The target is the WXG100 protein secretion system (Wss) protein YukD from Pseudobutyrivibrio xylanivorans.

Target sequence: MKDKMIIEFCWGDSRQDIEVPRSLTCDELIYSLNEGIGLGLDVNNPDSFSFSCDIAKGEIRGEKSLEDVGLMDGAVVRLVE

Starting antibody Fv, with heavy (H:) and light (L:) chains each numbered sequentially: VH: QVQLQESGPGLVAPSQSLSITCTVSGFSLTGYAVNWVRQPPGKGLEWLGMINPNGKTFYNSALKSRLSISKDNSKSQVFLKMNSLHTDDTARYYCAREDLVYLAYWGQGTTLTVSS VL: DIVLTQSPASLSASVGETVTITCRASGNVGSIFAWYQQKQGKSPQLLVYYASTLEDGVPSRFSGSGSGTQYSLKINSLQPEDFGSYYCQHGYGHPPTFGGGTKLEIK

Backbone model:
């Protein structure tokens, strides 16, 4: 059984493949992307951005895990500002 | 394959300046942050600073008046500069690629000795 | 700045023993927490990230745990290759500070 997934993260004209635990929460992913890449997001104003993924079951935010929102290997996650 | 390699002067006199180059391969500096960490002989790891994909820098607050980090994305190089060296700056200096917020890949490090 | 207090600073143990290394943060780091191993003369290597997730290739005898301000690394059934130094680090904001390290020596 695989405890990790590889997703493609896209922002502006840039992209990065990232390996993350399936149990990672959406908020942990958002924090890690914001800090690690330096996106400059205002995490205290969640209406100012969103992350989209065509296969996700609802919004990518909050304490639900990436697996629970339907992300899997090869998912493409885009920053929408 | 991801690789990082530090190169620097080895020996520098006190009050002089340090310049160390981190040359990377296997990834683009437009997609990953690079951190600098040092380790004095027999001592622990000390985070120095970082540069993220968009060029923004953060520094160790105790050292920031003496540090400068920059990069050249087209040459796949990150630069660490430190002014006003003391003998206490004698250490092994590492660059490391940040995967999200964790240092997943490290260079082998380069030793700096600050001595008269 | 968040200060990480790592203990013990040094530890002697025999092959086959189980050891635990602890790290206390001066503020909540939201499980944005990692452990590194450094063997003598080598660069550090990431062992655990997000407090409890093992990096690929790390043996299952290693485990990380904790949340908030308290974190632990446990090594079950020590092997000869496990001796070296261990460092904790948080990734919550800047600066992402390291703990003081634990030197694990063979008894």
């Amino acid at each position: 059984m695989k405890d990790k997934m590889i997703i493609e993260f896209c922002w502006g004209d840039s992209r990065q493949d990232i390996e993350v635990p399936r149990s990672l929460t959406c908020d942990e992913l958002i924090y890690s992307l914001n800090e690690g890449i330096g996106l400059g997001l205002d995490v205290n104003n969640p209406d100012s951005f969103s992350f989209s993924c065509d296969i996700a079951k609802g919004e990518i935010r909050g304490e639900k895990s990436l697996e629970d929102v339907g992300l899997m290997d090869g998912a493409v996650v885009r920053l929408v500002e | 394959q991801v690789q990082l390699q530090e190169s620097g002067p080895g020996l520098v006199a006190p009050s002089q300046s340090l310049s160390i180059t981190c040359t990377v391969s296997g990834f683009s500096l437009t997609g990953y942050a690079v951190n600098w960490v040092r380790q004095p002989p027999g001592k622990g790891l000390e985070w120095l600073g970082m540069i993220n994909p968009n060029g923004k820098t953060f520094y160790n607050s105790a050292l920031k008046s003496r540090l400068s980090i920059s990069k050249d994305n087209s040459k796949s190089q990150v630069f660490l500069k430190m002014n006003s060296l003391h003998t206490d700056d004698t250490a092994r200096y590492y660059c490391a690629r940040e995967d999200l917020v964790y240092l997943a890949y490290w260079g082998q490090g380069t030793t700096l000795t600050v001595s008269s | 700045d968040i200060v990480l207090t790592q203990s013990p600073a040094s530890l002697s143990a025999s092959v086959g023993e189980t050891v635990t290394i602890t790290c206390r943060a001066s503020g909540n780091v939201g499980s944005i927490f990692a452990w590194y191993q450094q063997k003598q003369g080598k660069s550090p290597q990431l062992l655990v990230y997000y407090a409890s997730t093992l990096e690929d290739g790390v043996p299952s005898r290693f485990s990380g745990s904790g949340s908030g301000t308290q974190y632990s690394l446990k090594i079950n059934s020590l092997q000869p290759e496990d001796f070296g130094s261990y460092y904790c680090q948080h990734g919550y904001g800047h600066p992402p500070t390291f703990g003081g390290g634990t030197k694990l020596e063979i008894k």

Nothing here was measured; all structures and binding effects are computed predictions.

## Variant 1

The H:Leu100→Ile + L:Tyr49→Trp variant is predicted to lose much of its affinity. In the parent sequence, H:Leu100 of CDR-H3 rests against target Ile18, Ser32 and Leu33, while framework L:Tyr49 only grazes target Lys4, Glu19 and Pro21. The variant has no reliable docking geometry. Either isoleucine's β-branch or tryptophan's bulk could disturb the fit.

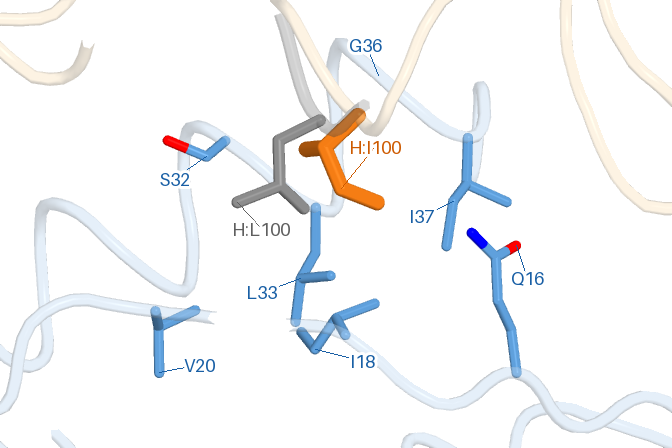
H:Leu100→Ile near target Ile18, Ser32 and Leu33, with the old side chain gray, the new one orange and target residues blue. Here and below, any dashes link polar atoms that lie close in one sampled model; the description keeps to bonds found in a majority of the models.

## Variant 2

The L:Gly93→Tyr variant is expected to bind less avidly than the parent sequence. The CDR-L3 glycine hydrogen-bonds through its backbone to target Tyr31, and with tyrosine in its place the complex cannot be modelled with confidence. The loop may need glycine's flexibility or lack room for a ring.

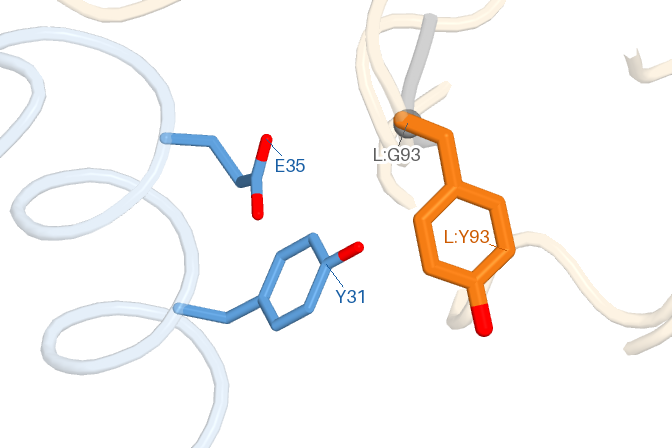
L:Gly93→Tyr with target Tyr31 and Glu35.

## Variant 3

Predicted binding after H:Leu100→Gln + L:Asp56→Asn is much weaker, and no dependable binding mode emerges. Glutamine brings a polar amide to the largely hydrophobic patch at target Ile18 and Leu33. Asparagine removes the charge behind CDR-L2's salt bridge to target Lys4. Either could contribute to the loss.

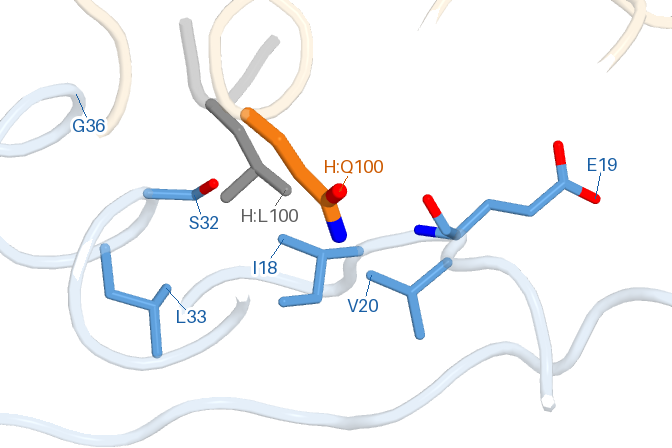
H:Leu100→Gln, overlaid on the parent pose, with target Ile18, Ser32 and Leu33.

## Variant 4

The L:Ser31→Thr + L:Asp56→Pro variant is predicted to retain roughly the parent's affinity. In CDR-L1, serine scarcely reaches target Glu28, whereas threonine packs against it and hydrogen-bonds to it. Proline gives up the Lys4 salt bridge but also removes a negative charge near target Glu19. Elsewhere, L:Tyr49 gains a hydrogen bond to Glu19, H:Gly31 loses its bond to target Gln16, and H:Leu100 slips off Ile18. Gains and losses appear to cancel, and the parent sequence is kept.

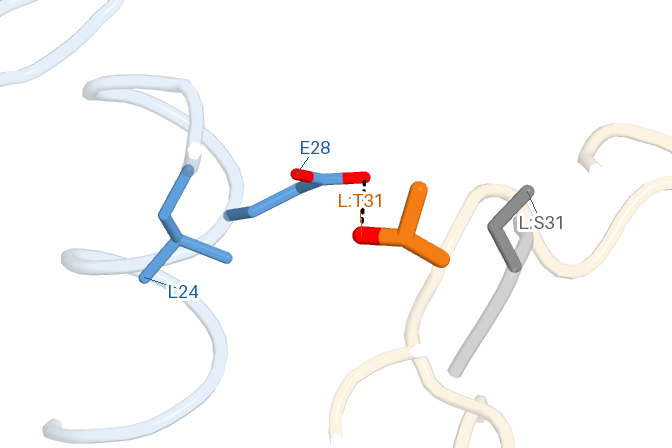
L:Ser31→Thr with target Leu24 and Glu28.

## Variant 5

The H:Leu100→Glu variant is expected to bind less avidly than the parent sequence. No convincing complex replaces the one in which leucine meets target Ile18, Ser32 and Leu33. This single substitution isolates the position, and burying a carboxylate against hydrophobic side chains is probably costly. With the isoleucine and glutamine variants, it suggests that the site favors leucine's shape as well as its nonpolar character.

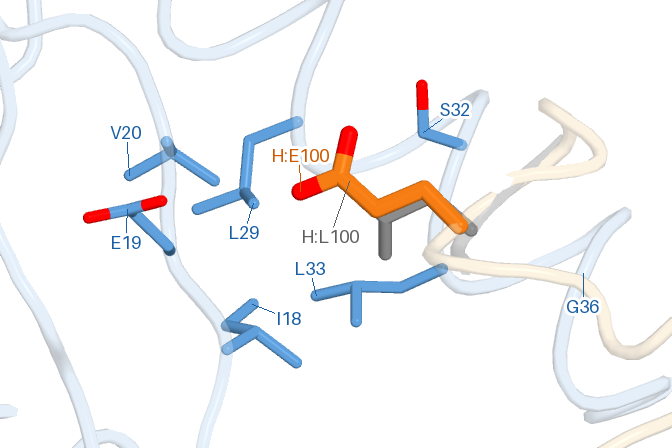
H:Leu100→Glu, overlaid on the parent pose, with target Ile18, Ser32 and Leu33.

## Variant 6

Predicted binding after L:Ile32→Phe + L:Glu55→Gln is stronger. The CDR-L1 isoleucine packs against target Tyr31, and phenylalanine extends that contact to Glu28 on the same helix. L:55, in CDR-L2, only brushes target Lys4 in either form. New hydrogen bonds link L:Ser31 to Glu28, and both L:Tyr49 and H:Tyr102 to target Glu19. The broader aromatic surface is a plausible cause, although it is not tested alone. This variant becomes the parent sequence.

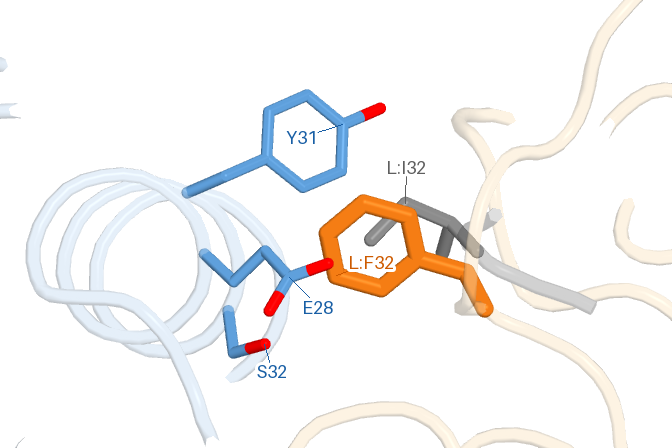
L:Ile32→Phe with target Glu28, Tyr31 and Ser32.

## Variant 7

The L:Phe32→Leu + L:Tyr92→Trp variant is predicted to lose affinity sharply. Leucine still meets target Glu28 and Tyr31, and the CDR-L3 tryptophan adds Glu28 to the Tyr31 contact that tyrosine made. L:His94 gains a hydrogen bond to target Glu35, while those from L:Tyr50 to target Ser32 and from H:Tyr102 to the Glu19 backbone disappear. These shifts do not readily explain so large a loss.

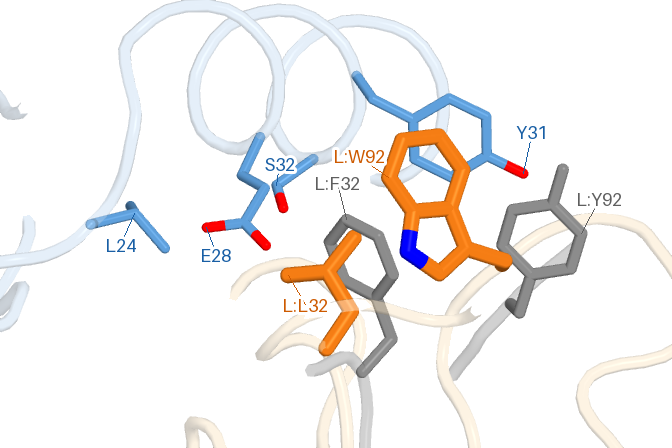
L:Phe32→Leu + L:Tyr92→Trp with target Glu28, Tyr31 and Ser32.

## Variant 8

The H:Ala33→Glu + L:Ser31→Thr variant is expected to bind far less avidly than the parent sequence. Beforehand, the CDR-H1 alanine lies just within reach of target Gly36 and L:Ser31 hydrogen-bonds to Glu28; afterward, the binder's placement is uncertain. Since variant 4 tolerates threonine, albeit in another background, suspicion falls on glutamate, which may crowd Gly36 or repel target Glu35.

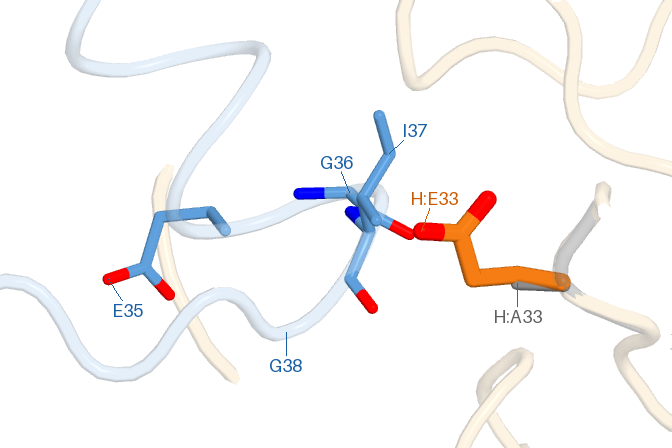
H:Ala33→Glu, overlaid on the parent pose, with target Glu35, Gly36 and Ile37.

## Variant 9

Predicted binding after H:Thr30→Leu + H:Pro53→Phe is weaker. H:30, in CDR-H1, remains at the edge of target Trp11 and Ser14. In CDR-H2, phenylalanine keeps proline's contact with target Ile37 and adds Trp11 and Leu39. However, H:Asn52 leaves Ile37, H:Asn54 loses its hydrogen bond to the target Gly38 backbone, and H:Val101 shifts from target Ser32 to Glu35. Proline may hold the loop in a shape its neighbors need.

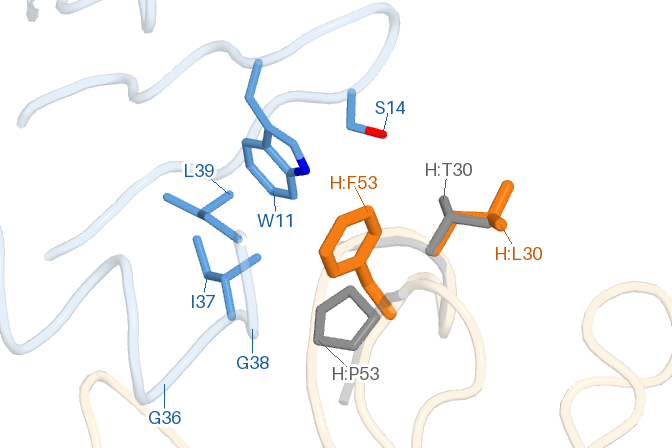
H:Thr30→Leu + H:Pro53→Phe with target Trp11, Ser14, Ile37 and Leu39.

## Variant 10

The H:Asn54→Arg + L:Pro96→Arg variant is predicted to gain affinity. Where the CDR-H2 asparagine bonds to the target Gly38 backbone, the longer arginine bonds to the backbone of Leu39 and packs against that residue. In CDR-L3, proline has no persistent contact, whereas arginine just reaches target Glu35 and Gly36. Positive charge plausibly suits this acidic target, though the hydrogen bonds from H:Tyr102 and L:Ser31 are lost. Both substitutions enter the parent sequence.

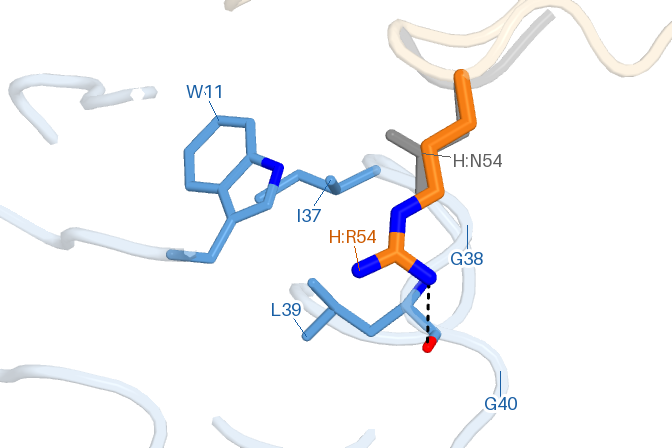
H:Asn54→Arg with target Ile37, Gly38 and Leu39.

## Variant 11

The L:Tyr50→Ser + L:Gln55→Asp variant is expected to bind far less avidly than the parent sequence. The CDR-L2 tyrosine covers target Pro21, Leu24 and Ser32 and hydrogen-bonds to Ser32; serine makes only glancing contact with Pro21 and Leu24. Aspartate replaces a peripheral, neutral glutamine with a negative charge near target Glu19. Lost packing and added repulsion may both matter, even though L:Tyr49 now packs against Pro21 and L:Ser31 regains its bond to Glu28.

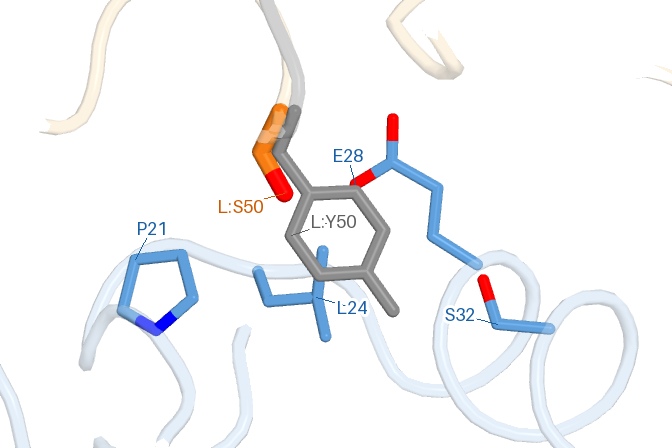
L:Tyr50→Ser with target Pro21, Leu24 and Ser32.

## Variant 12

Predicted binding after L:Gly91→Ser is stronger. The CDR-L3 glycine is only marginally in contact with target Tyr31, whereas serine forms a backbone hydrogen bond to it. L:His94 also gains a hydrogen bond to target Glu35, while L:Tyr50 loses its packing against Ser32. Because the bond to Tyr31 uses the backbone, serine may act by steadying the loop. The substitution is carried forward.

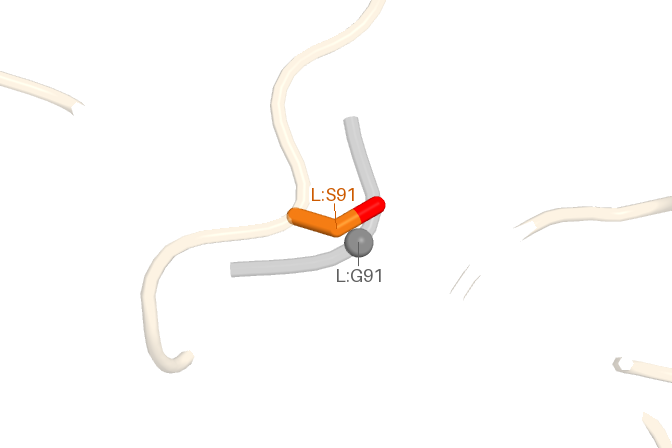
L:Gly91→Ser, with no target residue near enough to be drawn.

## Variant 13

The H:Glu98→Gln + L:Gln55→Glu variant is predicted to gain affinity. Before and after, H:98 in CDR-H3 only skims target Gly36, and L:55, now back to its starting residue, only skims Lys4. H:Arg54 adds packing against target Gly38. Direct contacts explain little, although removing a negative charge near Glu35 could help. This variant becomes the parent sequence.

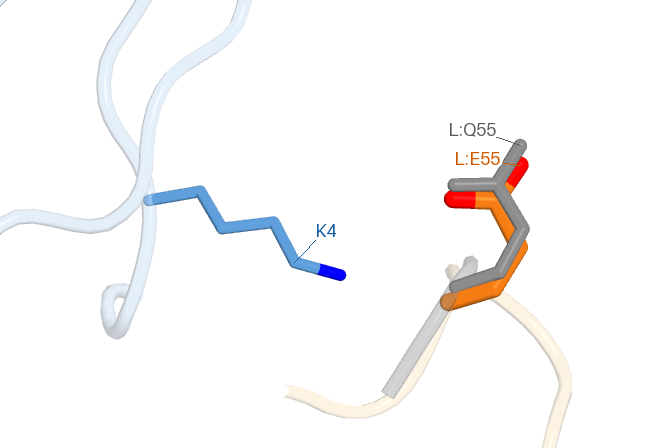
L:Gln55→Glu with target Lys4.

## Variant 14

The H:Val101→Ile variant is expected to bind about as well as the parent sequence. The CDR-H3 valine packs against target Ser32 and Glu35, and isoleucine also reaches Tyr31. The extra methyl group evidently fits without a clear benefit, and valine is kept.

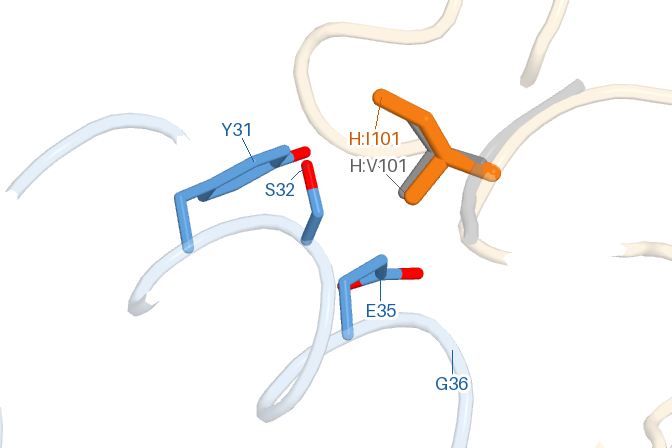
H:Val101→Ile with target Tyr31, Ser32 and Glu35.

## Variant 15

Predicted binding after H:Asn52→Gln + H:Arg54→Trp is essentially unchanged. In CDR-H2, asparagine lightly touches target Gly36, Ile37 and Gly38, whereas glutamine bonds to the Glu35 backbone and packs against Gly38. Tryptophan gives up arginine's hydrogen bonds to the Gly38 and Leu39 backbone and makes little contact of its own. The two changes may offset each other, and neither is kept.

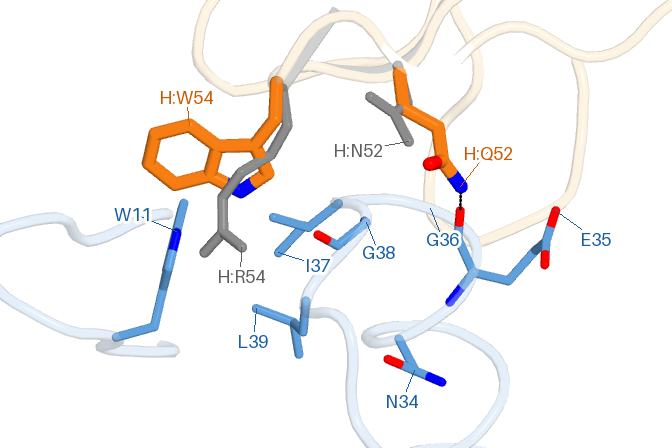
H:Asn52→Gln + H:Arg54→Trp with target Glu35, Ile37, Gly38 and Leu39.

## What the predictions favor

The best design is variant 13, which has a confidently modelled interface and is predicted to bind far more strongly than the starting antibody. Its net substitutions are H:Asn54→Arg + H:Glu98→Gln + L:Ile32→Phe + L:Gly91→Ser + L:Pro96→Arg.

Final sequence: VH: QVQLQESGPGLVAPSQSLSITCTVSGFSLTGYAVNWVRQPPGKGLEWLGMINPRGKTFYNSALKSRLSISKDNSKSQVFLKMNSLHTDDTARYYCARQDLVYLAYWGQGTTLTVSS VL: DIVLTQSPASLSASVGETVTITCRASGNVGSFFAWYQQKQGKSPQLLVYYASTLEDGVPSRFSGSGSGTQYSLKINSLQPEDFGSYYCQHSYGHPRTFGGGTKLEIK

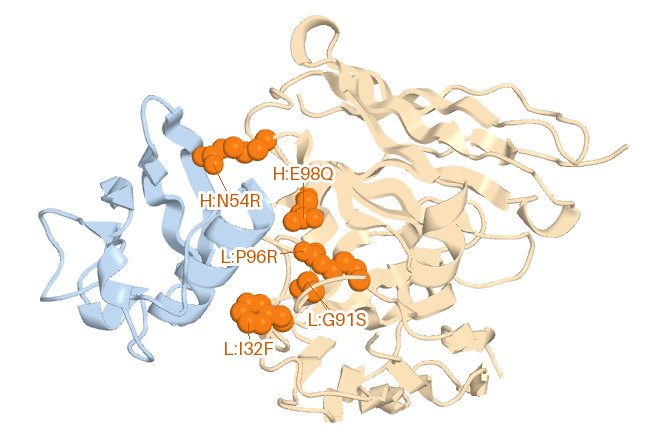
The final complex, with the target pale blue, the binder pale orange and side chains that differ from the start as orange spheres.

The predictions favor leucine at H:100 against target Ile18, Ser32 and Leu33, with valine or isoleucine beside it at H:101. Aromatic rings cover the adjoining surface: L:Tyr50 at target Pro21 and Leu24, and L:Phe32 and L:Tyr92 at Tyr31. Small residues, L:Ser91 and L:Gly93, offer their backbones to Tyr31. In the final model, target Glu35 forms a salt bridge with L:Arg96 and a hydrogen bond with L:His94. The Gly38–Leu39 loop suits a hydrogen-bond donor such as H:Arg54, next to proline at H:53. The salt bridge from L:Asp56 to target Lys4 appears replaceable when other contacts compensate.

The predictions argue directly against glutamate at H:100 and tyrosine at L:93. Paired substitutions also suggest avoiding other changes at H:100, shrinking L:Tyr50 or L:Phe32, enlarging H:Pro53 or L:Tyr92, and adding acidic residues near target Glu19 or Glu35. Extra contact alone does not ensure better predicted binding.